# Shaping a minibinder against a YCII-related protein

Our target was a YCII-related domain-containing protein from Actinomycetes, and the sequence used here may be just one domain of it. Its binding site combined exposed strands, whose backbones offered hydrogen bonds, with hydrophobic side chains on those strands and the neighboring helices. Charged residues lay around the rim.

Here is the target: MRTEFPRVSVVRRLGDSPRQRGSMNGETCPDLFELSDGSFAVIGTDRTEELDALLPADAARADYEKIVVITRDTLLRAKRDIPDA

And here is the starting binder, 73 residues long: MPMVVFDDKDRAVIIEFLKLMVDVAEKGANVALLPPVDKNGNFKGTIIALPDPGEEEDEADLPSFPIIEYSKN

Predicted complex (target, then binder):
Amino acid sequence: MRTEFPRVSVVRRLGDSPRQRGSMNGETCPDLFELSDGSFAVIGTDRTEELDALLPADAARADYEKIVVITRDTLLRAKRDIPDA
Amino acid sequence: MPMVVFDDKDRAVIIEFLKLMVDVAEKGANVALLPPVDKNGNFKGTIIALPDPGEEEDEADLPSFPIIEYSKN
């Protein structure tokens, strides 16, 4: 943590836990959460170095920002928990 | 682990983008995400669809990964 953040907490997970998805090796556990301020957090794998060259020329990525990968299985299990807008 | 946070400035927009991510997943791909806000503070979602060779068929040598941009104003 670089600075003091607003007081936010995780309200719920969308979808199943990594264990429920059979992620037993423990190395990468993508996840999706709704936060107490109404925002959503995506936890994924940093693949910035691999994918940066694929960005369109007008992509606005700062050097400190990352390209994050969330797996298909994580998203499919989260579908039922995504609110209708 | 890296984390991307979608704030609630435009909740309906964020929900539409979450549904787009699921839509890409239903087509058999993992989702690569860029930071979701452009220079003007507007939501801009950029997805790179990454076929998952361990989840579906053999990985294909894709000539390019589909890039899907979502912008709502």

Every structure and every effect on binding was computed rather than measured, so take them as plausible estimates.

At the start, the binder's first strand paired with the target backbone at F40 and V42, and its second strand at V68 and I70. The binder's helix lay across target F40, L75, L76 and I82. Each candidate was made from the best design so far, which I'll call the parent, and compared with it.

## G28P/L34E

With G28P/L34E, the binder was expected to bind far less tightly, and the parent stayed. Binder L34, on the second strand, had rested against target L55 and I67, while G28, in a binder loop, only grazed target R72. The candidate could not be placed reliably on the target. A charge on that greasy patch may have been costly, or proline may have strained the loop; the pair could not separate these explanations.

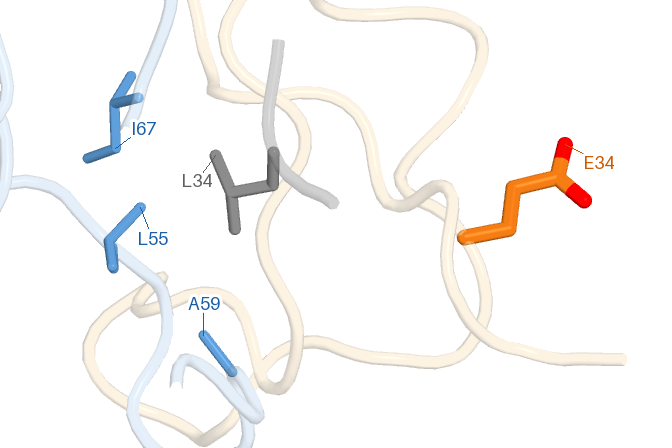
L34E laid onto the parent's pose, with the old side chain in gray, the new one in orange, and target L55, A59 and I67 in blue. Throughout, dashed lines are the polar contacts of just the one model drawn; some don't hold up in repeat predictions, and the text doesn't count them.

## F6R/N30S

Against the parent, the F6R/N30S candidate roughly tied on predicted affinity and was not kept. On the binder's first strand, F6 had made a backbone hydrogen bond to target F40 and leaned on F40 and V42; arginine held no lasting contact. On the second strand, serine preserved N30's hydrogen bond to the target R72 backbone but let go of target T71. Binder M3 now paired with target F40, and binder M1 with target V42, so the first strand seems to have slid along, perhaps making up for the loss.

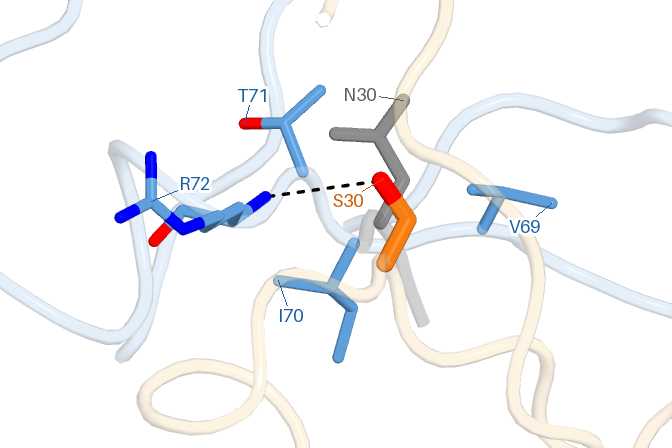
N30S beside target V69, I70, T71 and R72.

## M1F

The thing to know about M1F is that it left the modelled interaction about where it was, so the parent remained. At the binder's N-terminus, methionine had touched target C29, I43 and G44. Phenylalanine found no stable partner, which suggests that those contacts were worth little on balance.

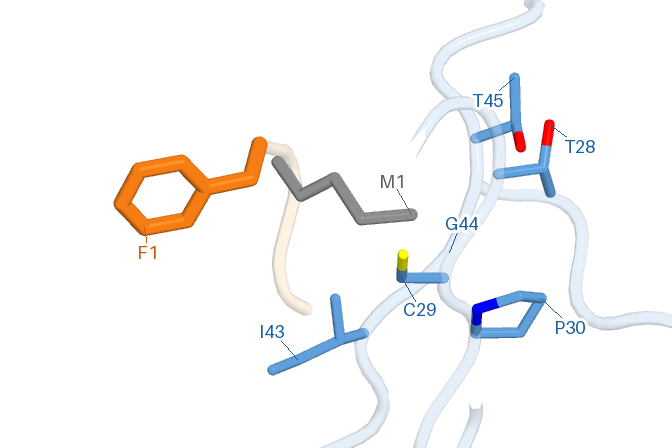
M1F near target C29, I43 and G44.

## A32R

In the A32R candidate, predicted recognition of the target was far poorer than in the parent, and the mutation was dropped. Binder A32 sat within the second strand, just brushing target L51, I67, V68 and V69. With arginine, no trustworthy arrangement of the complex emerged. My reading is that a long, charged side chain could not fit in that hydrophobic space. A residue with only light contacts may still have little room to grow.

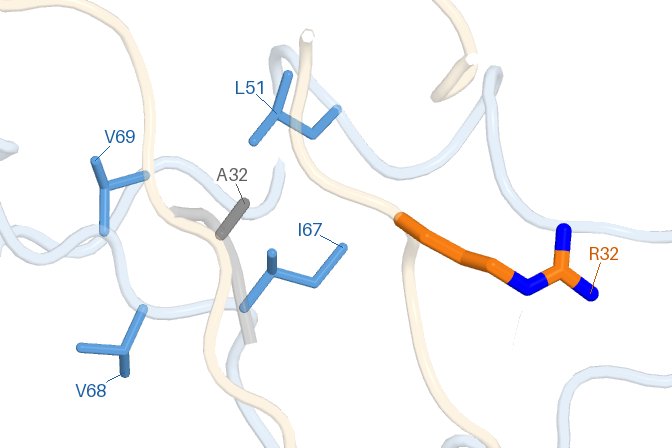
A32R laid onto the parent's pose, among target L51, I67, V68 and V69.

## V31L/P35R

Carrying V31L/P35R, the binder was impaired in computed binding relative to the parent, which stayed. Both positions lay on the binder's second strand. Leucine retained V31's backbone bond to target I70 and its contact with L75, but no longer nestled against I70. Proline had rested on target E65, whereas arginine only skimmed E65 and K66, forming no salt bridge. Either mutation could have been responsible.

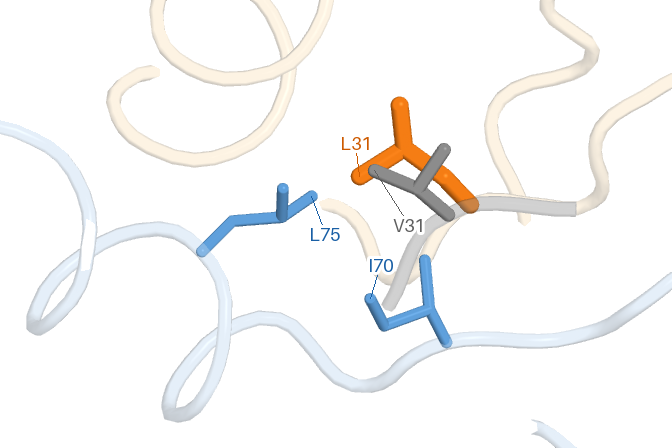
V31L with target I70 and L75.

## F6H

Given F6H, the binder was predicted to bind much as before, and the mutation was not kept. Histidine gave up the backbone bond to target F40 and the hydrophobic contacts with F40 and V42. Once again, binder M3 took over at target F40, while binder P2 lost its bond to target G44. An unchanged outcome can apparently conceal a shift in strand pairing.

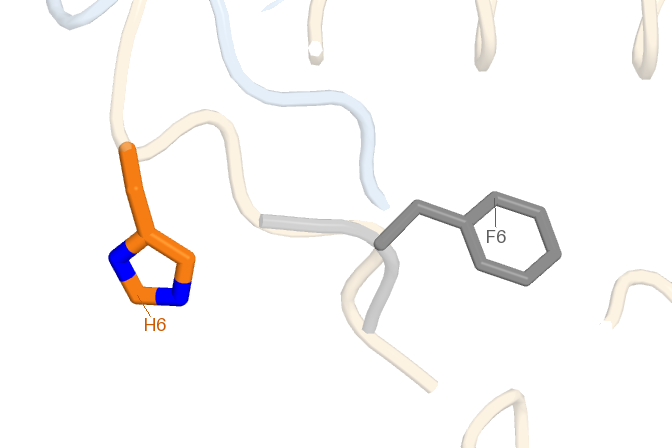
F6H with the old binder laid onto the new pose, and no target residue close enough to be drawn.

## G28Q

With G28Q, the binder was expected to bind less tightly, so glycine stayed. Both residues made only glancing contact from this binder loop to target R72. Elsewhere, binder R11 lost its hydrogen bond to the target G38 backbone, but that had also happened with M1F at no evident cost. The contacts did not explain this result.

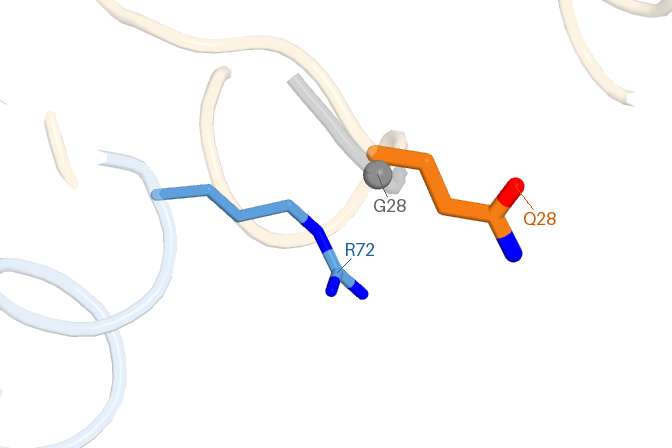
G28Q near target R72.

## D8I

Against the parent, D8I came out about even on predicted affinity and was set aside. Binder D8, in the loop leading into the helix, had lain against target D37 and G38. Isoleucine made no persistent contact there, and binder R11 came away from target F40. This polar edge presumably offered a hydrophobic side chain little to hold.

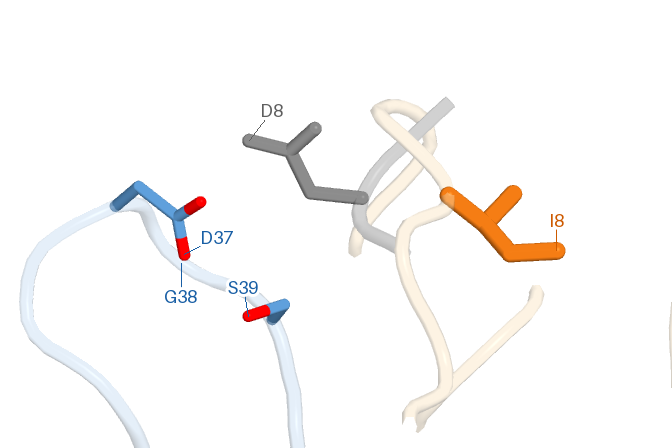
D8I beside target D37, G38 and S39.

## L34I

The point about L34I is that it left the predicted interaction essentially alone, and the parent stood. Isoleucine, on the binder's second strand, still met target L55 but exchanged target I67 for R61. The patch seemed to accept either hydrophobic shape. That fits the idea that glutamate's charge was a problem earlier, though it does not prove it.

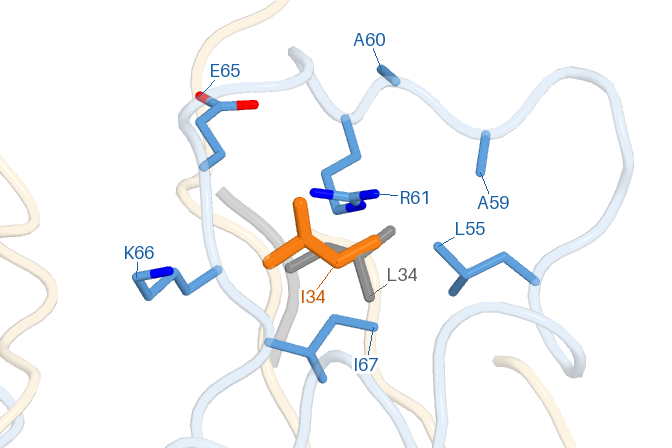
L34I among target residues including L55, R61 and I67.

## P35H

In the P35H candidate, modelled recognition of the target about equalled the parent's, and proline was retained. Histidine, on the second strand, hardly reached target E65, where proline had sat. Binder K44 gained a hydrogen bond to the target D58 backbone, while some hydrophobic contacts with target F40, V42 and I67 fell away. Gains and losses may have cancelled.

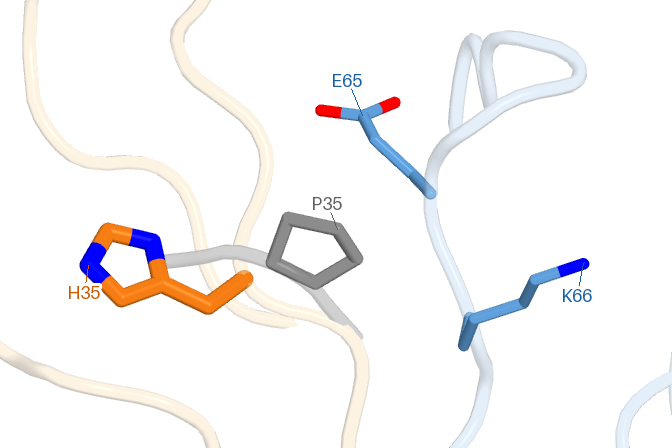
P35H near target E65 and K66.

## M1S

Carrying M1S, the binder was improved in predicted binding, and it became the new parent. The terminal methionine's contacts with target C29, I43 and G44 dwindled to serine's faint touch on I43 and G44. No new contact accounted for the gain. Since phenylalanine had made no difference, a small polar residue may simply have suited this chain end better than a large hydrophobic one.

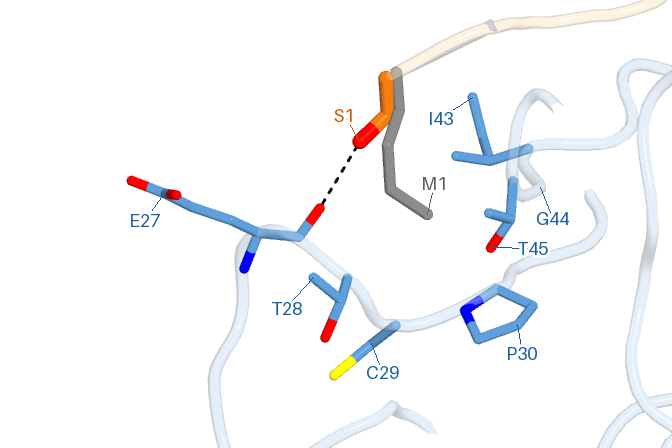
M1S near target residues including C29, I43 and G44.

## M3R/V31I

Given M3R/V31I, the binder was predicted to bind worse than its M1S parent, and neither mutation was kept. On the first strand, M3 had covered target A41 and I43; arginine settled on nothing, and binder P2 lost its backbone bond to target G44. On the second strand, isoleucine behaved as leucine had, keeping the bond to target I70 and the contact with L75 but losing the snug fit against I70. Both replacements of binder V31 thus accompanied a predicted loss, although neither was tried alone.

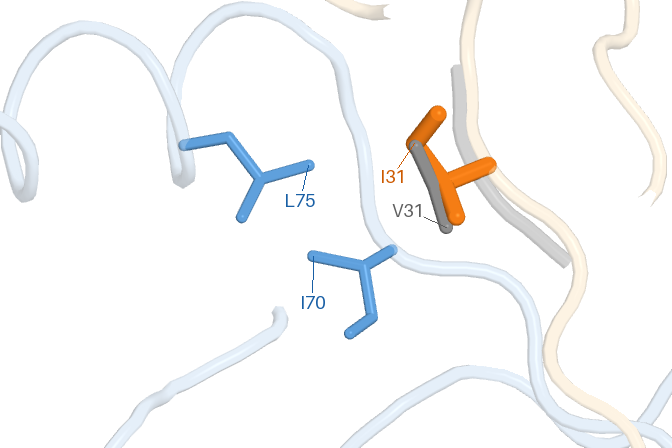
V31I with target I70 and L75.

## P36S

With P36S, the binder was expected to bind more tightly, and the mutation joined M1S in the parent. Binder P36, late in the second strand, had made no consistent contact with the target. Serine formed a hydrogen bond to target E65, something proline cannot donate. In the binder's helix, I15 also reached target F40, and L18 reached target L32. The new bond is a plausible cause, perhaps helped by a less constrained backbone.

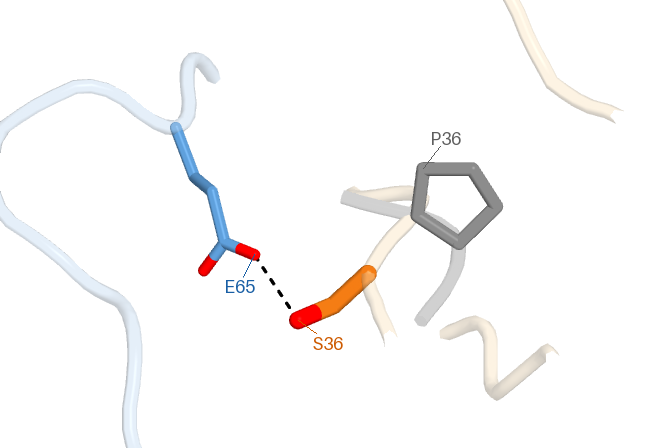
P36S beside target E65.

## L50F

Against the parent, L50F was roughly level on computed affinity and went no further. On the binder's third strand, leucine had touched target L51 and V69. Phenylalanine kept only V69, while binder I48 picked up target L51. The patch stayed covered, which may be why the larger ring added nothing.

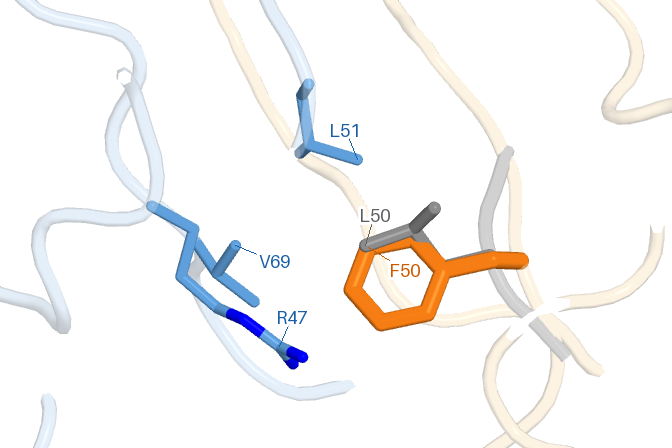
L50F with target R47, L51 and V69.

## R11H/A25F

The thing to know about R11H/A25F is that it greatly weakened the predicted interaction, so the parent stayed. Both positions were in the binder's helix. R11 had formed a salt bridge with target E34. A25 had tucked against target R72, L75 and L76, with its backbone hydrogen-bonded to R72. The candidate's placement was too uncertain to show new contacts. Histidine, shorter and mostly neutral, probably could not sustain the salt bridge, and phenylalanine may have collided with the target helix. Either might have been enough.

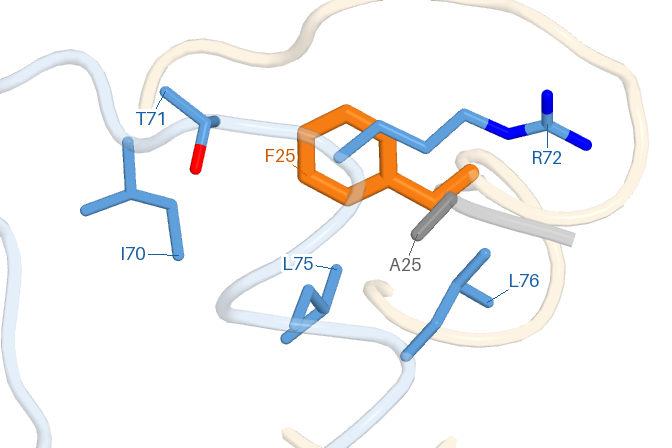
A25F among target I70, T71, R72, L75 and L76.

## I14M

In the I14M candidate, predicted recognition was about the same as in the parent, and isoleucine remained. Both side chains reached from the binder's helix to target F40, although binder I15 lost its own contact with that ring. Either hydrophobic residue appeared to do the job.

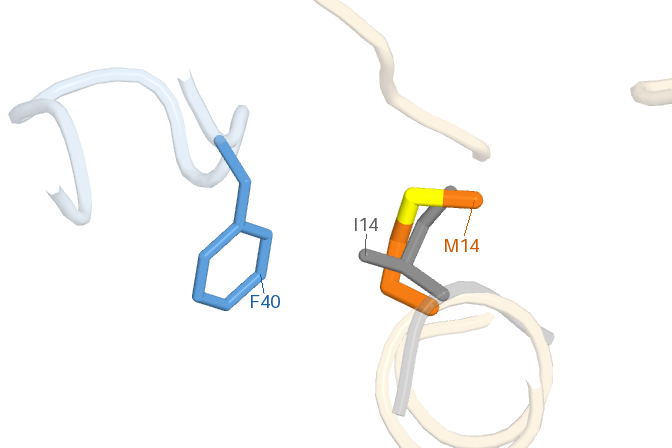
I14M against target F40.

## G28N/D52L

Carrying G28N/D52L, the binder was improved in modelled binding over the parent, and both loop mutations were kept. Asparagine, like glycine, scarcely met target R72. Binder D52 had lacked a regular partner, but leucine lay against target R72, possibly along the hydrocarbon part of its side chain. Binder E26 sat less closely on target K79 but retained their salt bridge. The leucine contact is a tempting explanation, yet neither mutation was tested separately.

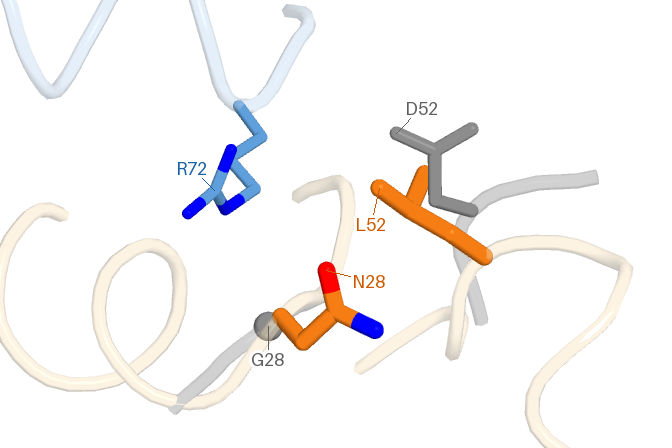
G28N/D52L around target R72.

## M1S/G28N/P36S/D52L together

The best design overall carried M1S/G28N/P36S/D52L. It was predicted to bind far better than the starting binder, with a confidently modelled interface.

Here is its sequence: SPMVVFDDKDRAVIIEFLKLMVDVAEKNANVALLPSVDKNGNFKGTIIALPLPGEEEDEADLPSFPIIEYSKN

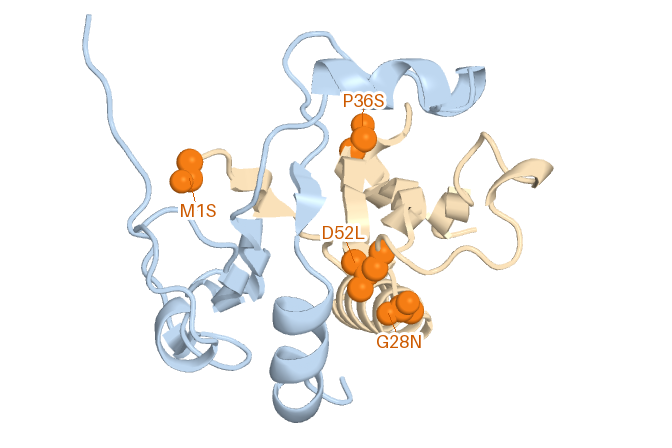
The whole final complex, with the target in pale blue, the binder in pale orange, and side chains that differ from the start as orange spheres.

## What this target wants from a binder

The predictions favored a binder that paired backbones along both target strands: binder P2, V4 and F6 with target G44, V42 and F40, and binder V31 and L33 with target I70 and V68. Hydrophobic side chains filled in around those bonds. Binder I14, I15 and L18 gathered on target F40, binder M21 and A25 on target L75, binder L34 on target L55 and I67, and binder L50 on target L51 and V69. The hydrophobic swaps tried at binder positions 14, 34 and 50 were tolerated. Even binder F6 was replaceable, apparently because its strand could slide.

At the rim, the favored design had salt bridges from binder R11 to target E34 and from binder E26 to target K79. The predictions also preferred a small polar residue at binder position 1, a hydrogen-bonding serine at 36 facing target E65, and the binder pair N28 and L52 near target R72.

They argued against arginine at binder position 32 and glutamine at 28. Less certainly, because these mutations came in pairs, they discouraged charge at binder positions 3, 34 and 35, bulk at 25, proline at 28, and replacing R11 or V31. The pattern they favored was small side chains where the proteins came closest, hydrophobic ones over the greasy patches, and well-placed polar partners around the edge.